# Reading a nanobody interface with an RNA polymerase alpha domain protein

A serine in one of the target's loops meets the nanobody in several ways at once: it hydrogen bonds with an arginine, pairs backbone to backbone with a glycine, and lies against an isoleucine. The target is a DNA-directed RNA polymerase subunit alpha C-terminal domain-containing protein from Anaerolineaceae, possibly just one domain of it, and the binder is a 121-residue nanobody (VHH). All structures and changes in binding described here are computed, not measured in a laboratory.

Target sequence: MQARQEYVESQKAREQERTSPNRPIADLNLGTRPTEALEKAGLTTVGQVLEKLAEGEAALLAIEGFGRQSLINLKKRLRQLGYSLPSAAEEITV

Starting nanobody: QLQLVESGGGLVQAGGSMRLSCAASGTISSYNVGWHRQAPGKQRELVARIFVALTSYDDSVKGRFTISRDNTKNTVYLQMNSLKVEDTAVYYCAATLGGGIYTSVEEYDYWGQGTQVTVSS

A model of the two together, with the target as the first chain:
Amino acid sequence: MQARQEYVESQKAREQERTSPNRPIADLNLGTRPTEALEKAGLTTVGQVLEKLAEGEAALLAIEGFGRQSLINLKKRLRQLGYSLPSAAEEITV
Amino acid sequence: QLQLVESGGGLVQAGGSMRLSCAASGTISSYNVGWHRQAPGKQRELVARIFVALTSYDDSVKGRFTISRDNTKNTVYLQMNSLKVEDTAVYYCAATLGGGIYTSVEEYDYWGQGTQVTVSS
Repeated sequence: MQARQEYVESQKAREQERTSPNRPIADLNLGTRPTEALEKAGLTTVGQVLEKLAEGEAALLAIEGFGRQSLINLKKRLRQLGYSLPSAAEEITV
Repeated sequence: QLQLVESGGGLVQAGGSMRLSCAASGTISSYNVGWHRQAPGKQRELVARIFVALTSYDDSVKGRFTISRDNTKNTVYLQMNSLKVEDTAVYYCAATLGGGIYTSVEEYDYWGQGTQVTVSS
């Protein structure tokens, strides 16, 4: 019983690690230039990137060296890893 | 083992406001935290959730409820404005690790005991 519960919890822990906010942004495989741009802006973990994204996409696009293609790739990689993102219908700041 | 304790519930007149608190026994910065509610005779339903700064709301509360967190206090809040009689329920705080899409009750690992919110007309 205790060993079975530990096995179930181990499988769940593996699934939860995939979407940790502490993952380094290198895990996103965005390419050298976009990754360096985020790091220069002080965004070194997925959680920090998600905080910036929650301010609105414009906040990320304001980062020098991080353009629209980088944003598209970022969102694609985050979804592939299983992170929950704001809907595509999210409006620009009103 | 993360422990969650809800507080702030009580009786409030329709149109009023109330803030619920969910105090965690440890660091919750990596957790997806949701407020759920269960009205008498109804199934428990997700009302709002927060992961990092990303928030999501059930349509029935959007624009009236705001979920927020204070990681220095390991506390998540639910600010409820413009309360209606149909908001009457036991409100539960729940948490699970990671940033996935967690909409079902079974996906949340840790639960509080609940706090009663009663909205009188």

Residues are numbered sequentially along each chain, not by an antibody scheme. Each candidate makes one mutation in the parent, the best design so far, within the nanobody's binding loops CDR1, CDR2 and CDR3.

## CDR2's arginine and the CDR3 side chains

What happens when p.Arg49Leu puts a hydrocarbon side chain in place of a charged one in CDR2?

Result: The candidate scores far below the parent. The binder's Arg49 hydrogen bonds to target Ser84, the loop serine. Leucine is shorter and its side chain cannot donate a hydrogen bond, which may explain the drop, although the mutant cannot be placed reliably on the target.

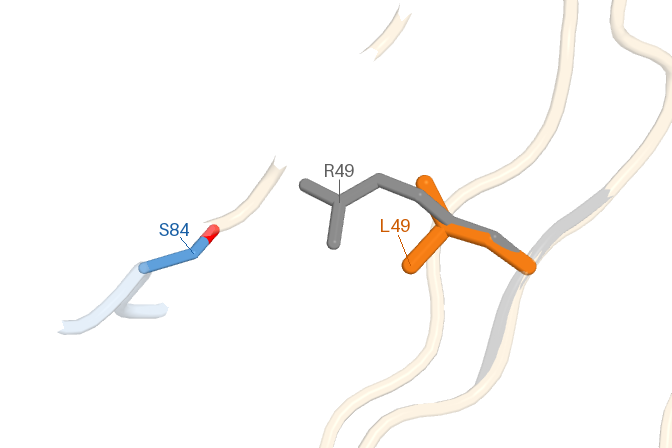
The p.Arg49Leu variant laid onto the parent's pose near target Ser84, with the old side chain gray, the new one orange and the target blue. The close-ups each come from a single predicted structure, whose polar contacts are dashed; some don't hold up in repeat predictions, and the text doesn't count them.

How does a small polar residue fare in CDR3, with p.Leu97Ser?

Result: It is predicted to bind more weakly. The binder's Leu97 rests against Gln16, on a target helix, and serine offers much less surface for that contact. Lost packing is a plausible cause, but the candidate's binding position is uncertain.

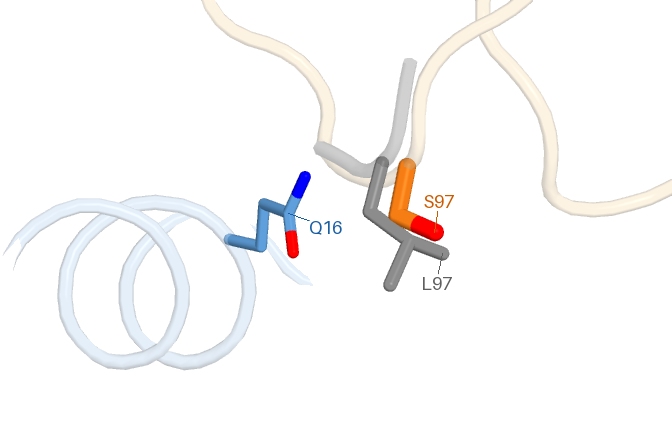
The p.Leu97Ser mutation with target Gln16.

What does a hydroxyl group do in CDR2, with p.Arg49Thr?

Result: Predicted binding is far weaker, and no dependable pose emerges. Threonine can form hydrogen bonds, but it is probably too short to reach target Ser84 as arginine does. Taken with leucine, it suggests that binder position 49 needs arginine's length, its charged tip, or both.

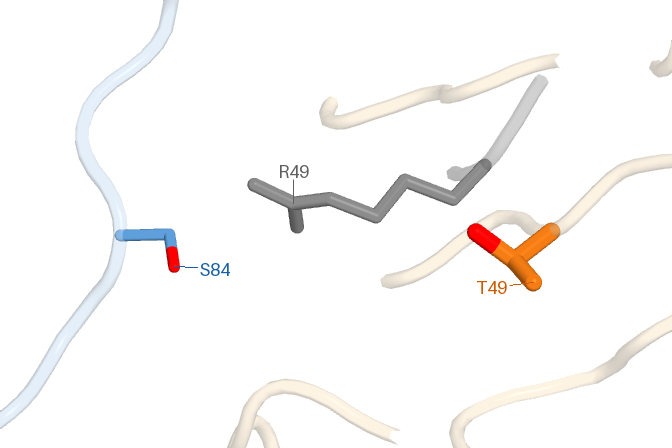
The p.Arg49Thr mutation with target Ser84.

Does it matter if p.Glu107Asp shortens an acidic side chain in CDR3?

Result: This candidate scores above the parent. Glu107 only grazes target Lys12, whereas Asp107 hydrogen bonds to that lysine through its own backbone. The charge is unchanged, so the shorter side chain may help by letting the loop settle closer to the helix. Asp107 is carried forward.

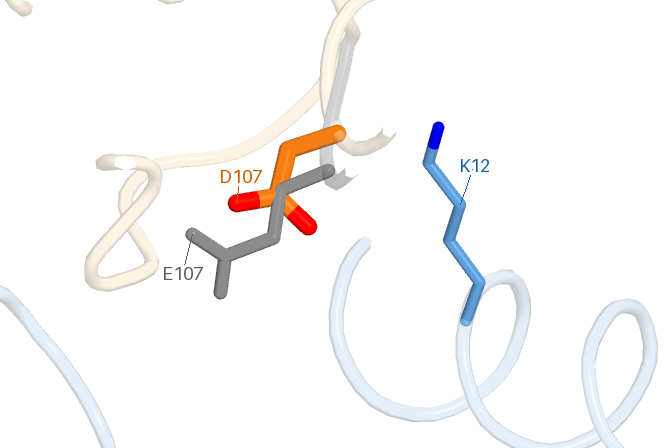
The p.Glu107Asp mutation with target Lys12.

What follows when p.Leu97Tyr brings an aromatic ring into CDR3?

Result: The nanobody is predicted to bind more tightly. Tyr97 keeps leucine's contact with target Gln16 and extends to target Ser20, where it both packs and hydrogen bonds. Nearby, the backbone of binder Gly100 gains a hydrogen bond to target Thr19. A broad ring with a polar tip seems well suited to lying along the helix and reaching the loop beyond it. The parent now carries p.Leu97Tyr/p.Glu107Asp.

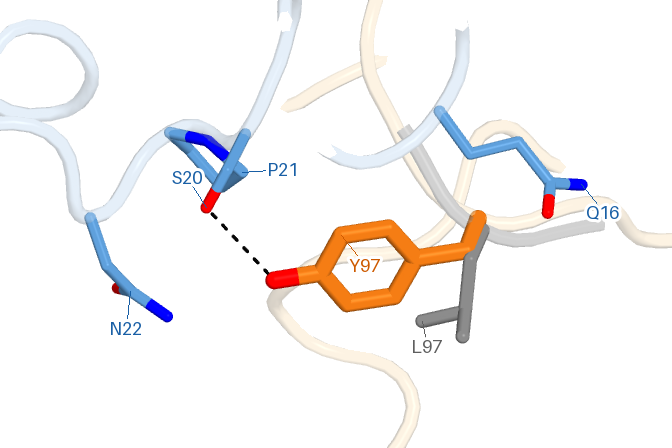
The p.Leu97Tyr mutation with target Gln16, Ser20, Pro21 and Asn22.

## The CDR3 glycines and their neighbours

How does the same ring fare a little further along CDR3, with p.Gly99Tyr?

Result: It scores far below the parent. The binder's Gly99 makes backbone-to-backbone hydrogen bonds with target Thr19 and Ser84, and its backbone also bonds to the Thr19 side chain. Glycine allows close approaches and backbone angles that other residues resist. Tyrosine probably disrupts this fit, though its complex is too uncertain to show how.

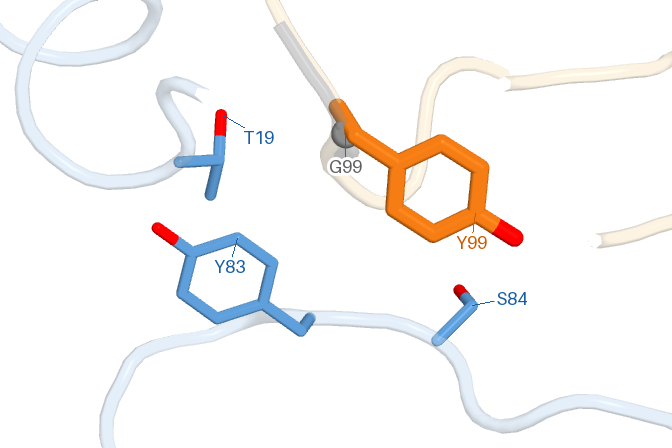
The p.Gly99Tyr mutation with target Thr19, Tyr83 and Ser84.

And what of the adjacent glycine, changed by p.Gly100His?

Result: Binding is predicted to be much weaker. The bond from the Gly100 backbone to target Thr19 gives way to one from histidine to the backbone of target Gly82. Target Ser84 gains a hydrogen bond from the backbone of binder Ile101 but loses the one from binder Arg49. The new bonds apparently do not make up for the arrangement they replace.

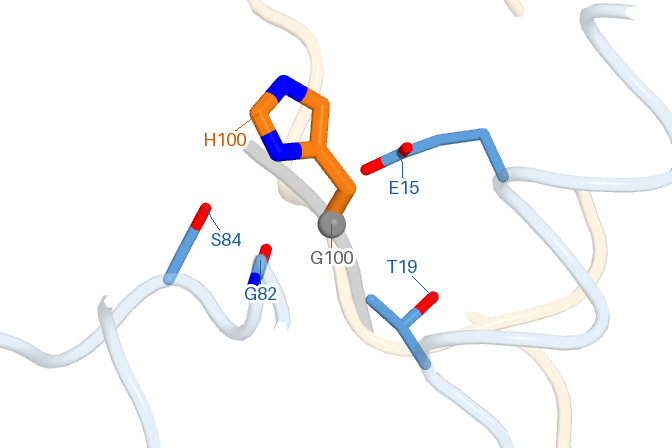
The p.Gly100His mutation with target Glu15, Thr19, Gly82 and Ser84.

What is the effect of exchanging a CDR3 ring for an amide, with p.Tyr97Asn?

Result: The candidate falls far below the parent. Asn97 still touches target Gln16, but it neither packs against target Ser20 nor bonds to it. Over in CDR2, Val52 loses contact with target Gly47, and Ala53 with target Glu51. A shorter side chain here may therefore alter how the whole nanobody sits.

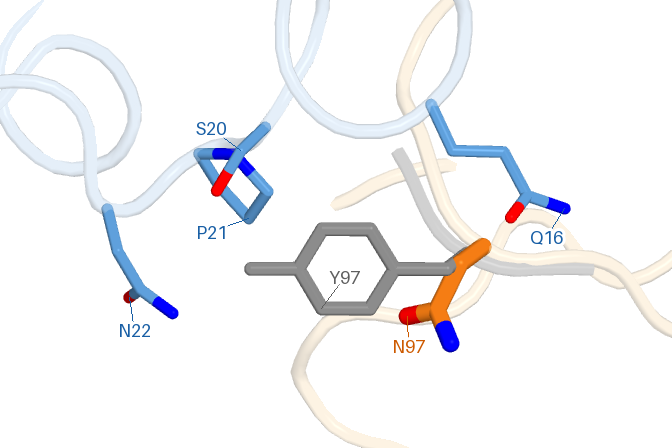
The p.Tyr97Asn mutation with target Gln16, Ser20, Pro21 and Asn22.

How does CDR3 respond when p.Thr96Leu makes a small polar residue larger and hydrophobic?

Result: The mutant is predicted to bind more weakly. Thr96 hydrogen bonds to target Gln16, while Leu96 merely brushes target Lys12 and Gln16. On this polar stretch of helix, extra hydrocarbon seems a poor trade for a hydroxyl.

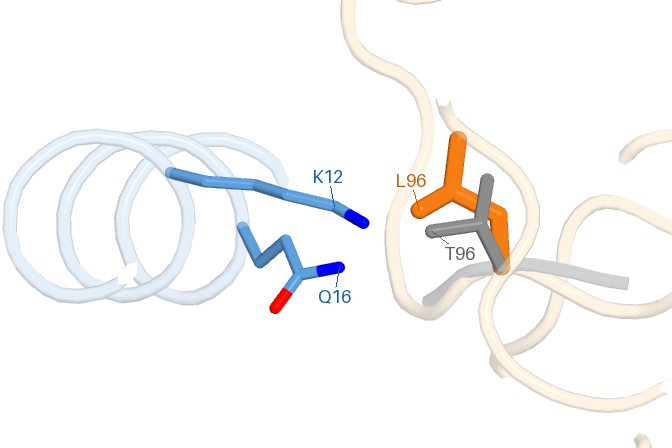
The p.Thr96Leu mutation with target Lys12 and Gln16.

## Packing surfaces in CDR2 and CDR3

What happens when p.Phe51Asp swaps a CDR2 ring for an acid?

Result: It scores far below the parent, with no trustworthy placement on the target. The binder's Phe51 lies against target Pro21 and Leu50, both nonpolar. Aspartate would cover less of that patch and bring a charge that is costly to remove from water, which is the likely difficulty.

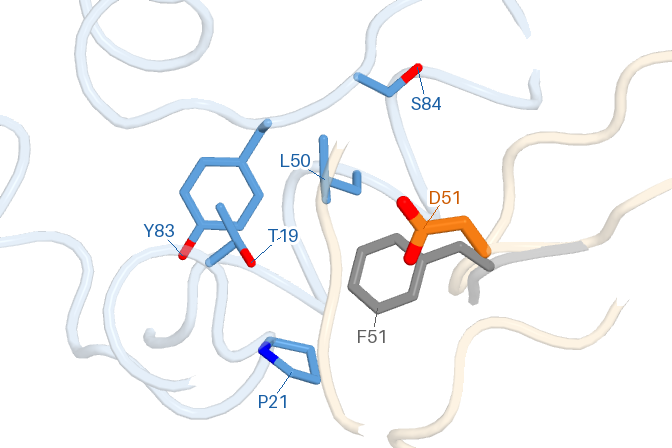
The p.Phe51Asp variant laid onto the parent's pose, with target Thr19, Pro21, Leu50, Tyr83 and Ser84.

What does an added hydroxyl do nearby in CDR2, with p.Ala53Ser?

Result: Predicted binding is about the same. The binder's Ala53 packs against target Glu51, and serine makes only glancing contact with target Glu51 and Ala54. Either small residue appears acceptable, and the parent keeps alanine.

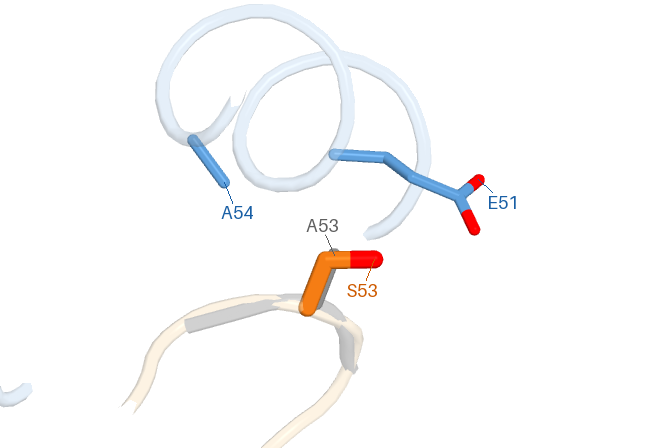
The p.Ala53Ser mutation with target Glu51 and Ala54.

How does a different aromatic ring compare in CDR3, with p.Tyr97His?

Result: This candidate is predicted to bind far more weakly. Tyr97 spans target Gln16 and Ser20, whereas the histidine variant has no reliable pose from which to read contacts. Histidine is smaller and more polar than tyrosine. Together with serine, asparagine and leucine, it suggests that this position favors ample nonpolar surface, ideally with a hydrogen-bonding group at the far end.

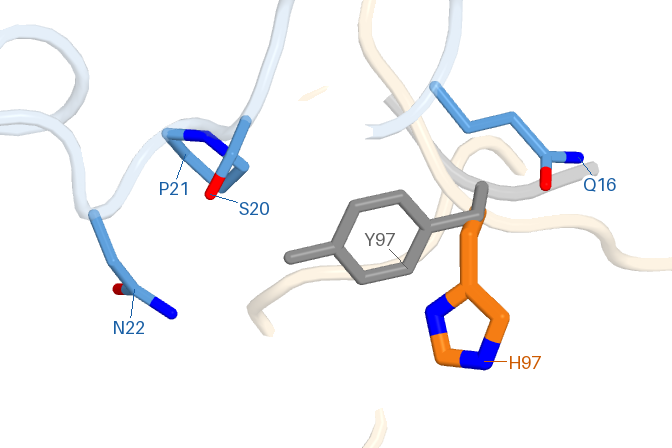
The p.Tyr97His mutation with target Gln16, Ser20, Pro21 and Asn22.

What comes of enlarging a hydrophobic CDR2 residue with p.Leu54Phe?

Result: The candidate scores below the parent. The binder's Leu54 nestles against target Leu50, Ala54 and Pro86, and phenylalanine keeps those partners while adding target Leu53 and Leu85. However, binder Val52 loses target Gly47 as it gains target Leu50, and binder Ala53 loses target Glu51. The ring may win its extra contacts by displacing its neighbours.

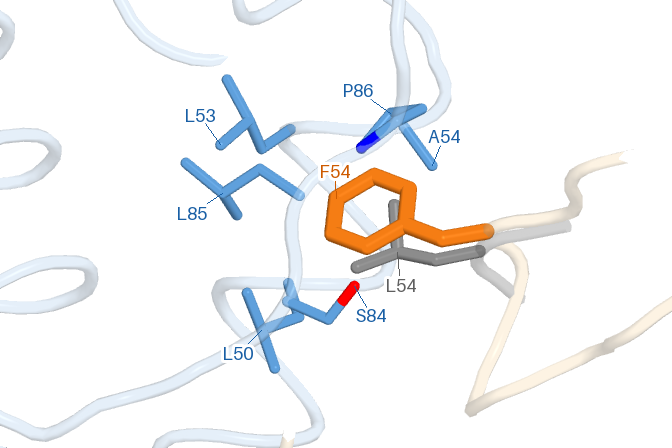
The p.Leu54Phe mutation with target Leu50, Leu53, Ala54, Ser84, Leu85 and Pro86.

What if p.Gly100Tyr adds aromatic surface to CDR3?

Result: Predicted binding drops sharply. Tyr100 retains the backbone bond to target Thr19 and packs against target Glu15. In addition, binder Tyr97 bonds to target Asn22 and binder Tyr102 leans on target Lys12. Yet in CDR2, Arg49, Val52 and Ala53 lose their contacts with target Ser84, Gly47 and Glu51, respectively. Both bulky replacements for Gly100 break the Arg49 bond, suggesting that glycine lets the two loops engage together.

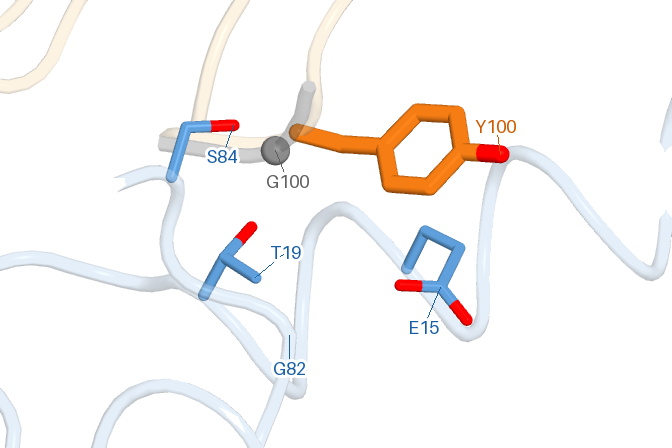
The p.Gly100Tyr mutation with target Glu15, Thr19, Gly82 and Ser84.

## CDR1 and the rim of the interface

How does p.Tyr102Gln, a change from ring to flexible amide in CDR3, turn out?

Result: It is predicted to bind more weakly. Tyr102 only skims target Gln16 and Thr19, and glutamine makes no lasting contact with the target. The backbone bond from binder Asp107 to target Lys12 also disappears, so the tyrosine may serve mainly to support the shape of CDR3.

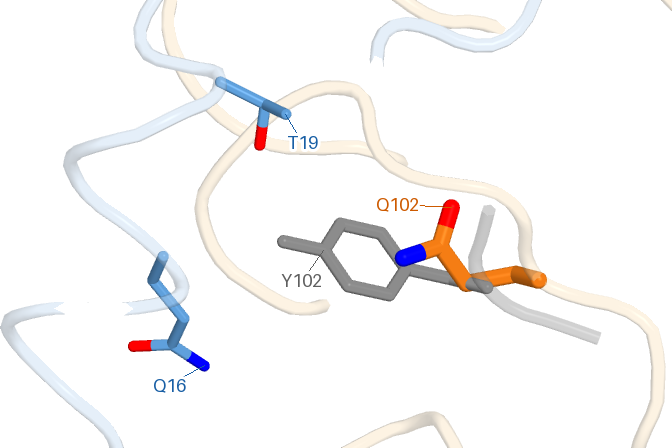
The p.Tyr102Gln mutation with target Gln16 and Thr19.

What does a branched hydrophobic residue do in CDR1, with p.Ser30Ile?

Result: The mutant scores far below the parent. Both residues pack against target Pro21, but only serine hydrogen bonds to target Asn22. Binder Gly100 also loses its bond to target Thr19, while binder Val52 gains contact with target Leu50 and the backbone of binder Tyr97 bonds to target Gln16. The missing hydroxyl and the added bulk could both contribute.

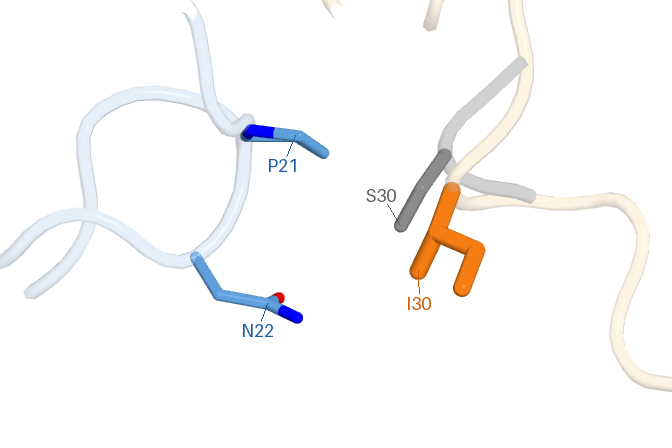
The p.Ser30Ile mutation with target Pro21 and Asn22.

What changes when p.Asp58Gly removes an acidic side chain from CDR2?

Result: The candidate scores about level with the parent. Asp58 has no persistent target contact, and Gly58 just brushes target Ile92. Binder Lys62 gains a salt bridge with target Glu91, but binder Asp59 also comes near that glutamate. Attraction and repulsion may roughly cancel, and the mutation is not kept.

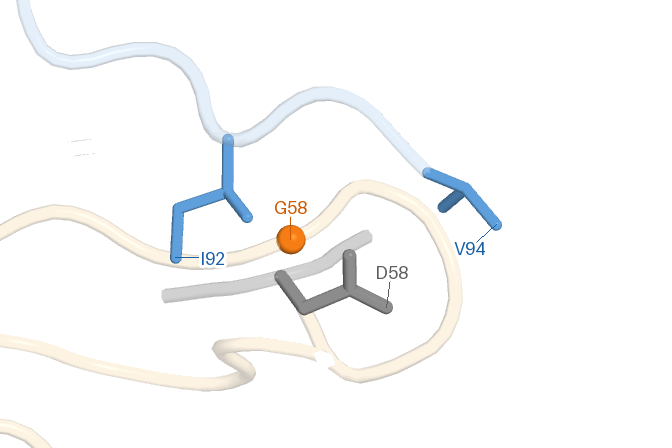
The p.Asp58Gly mutation with target Ile92 and Val94.

How does an exchange of polar residues in CDR2, p.Ser56Asn, play out?

Result: Predicted binding is essentially unchanged. Neither serine nor asparagine holds a steady contact with the target, which fits a position that contributes little directly. The parent keeps Ser56.

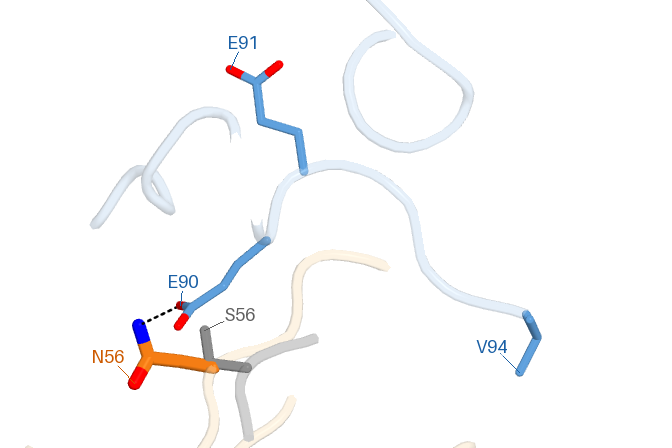
The p.Ser56Asn mutation with target Glu90, Glu91 and Val94.

## The whole interface

The best design is p.Leu97Tyr/p.Glu107Asp. It scores far above the starting nanobody, and its interface is predicted with moderate confidence.

Final nanobody: QLQLVESGGGLVQAGGSMRLSCAASGTISSYNVGWHRQAPGKQRELVARIFVALTSYDDSVKGRFTISRDNTKNTVYLQMNSLKVEDTAVYYCAATYGGGIYTSVEDYDYWGQGTQVTVSS

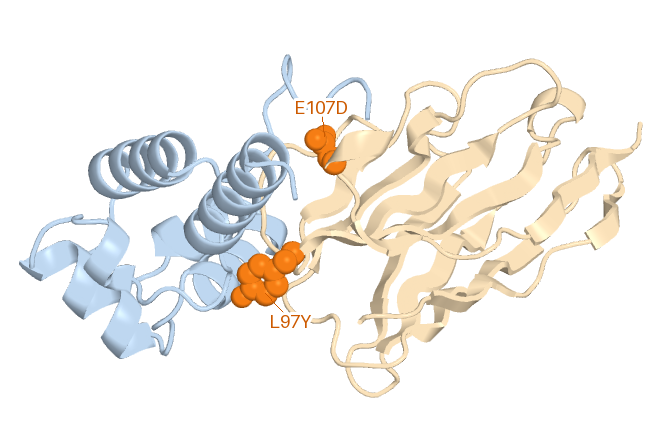
The whole final complex, with the target pale blue, the binder pale orange and the side chains changed by p.Leu97Tyr/p.Glu107Asp as orange spheres.

The predictions favor a CDR3 that meets the target's polar helix with well-placed hydrogen bonds. Tyrosine is the best residue tried at binder position 97, where it covers target Gln16 and reaches target Ser20. Threonine is preferred to leucine at binder position 96, and aspartate to glutamate at 107. The binder's Gly99 and Gly100 bring its backbone against target Thr19, with Gly99 also pairing with target Ser84, while binder Tyr102 appears to support the loop. Binder Ile101 lies against target Ser84, and binder Asp109 forms a salt bridge with target Lys12 and a hydrogen bond to target Gln16, though no candidate tests either position.

In the binder's other loops, the predictions favor a small hydroxyl-bearing residue at 30 for target Asn22 and a long arginine at 49 for target Ser84. The nonpolar patch around target Leu50 suits the binder's Phe51 and Leu54. Binder positions 53, 56 and 58 each tolerate the one substitution tried.

The changes they disfavor are bulky rings at the binder's Gly99 and Gly100, smaller polar residues at 97, a shorter side chain at 49, an acid at 51, a larger ring at 54, and hydrocarbon in place of a hydrogen-bonding side chain. Against this target, added contacts go with tighter predicted binding only when the existing ones across the loops stay in place.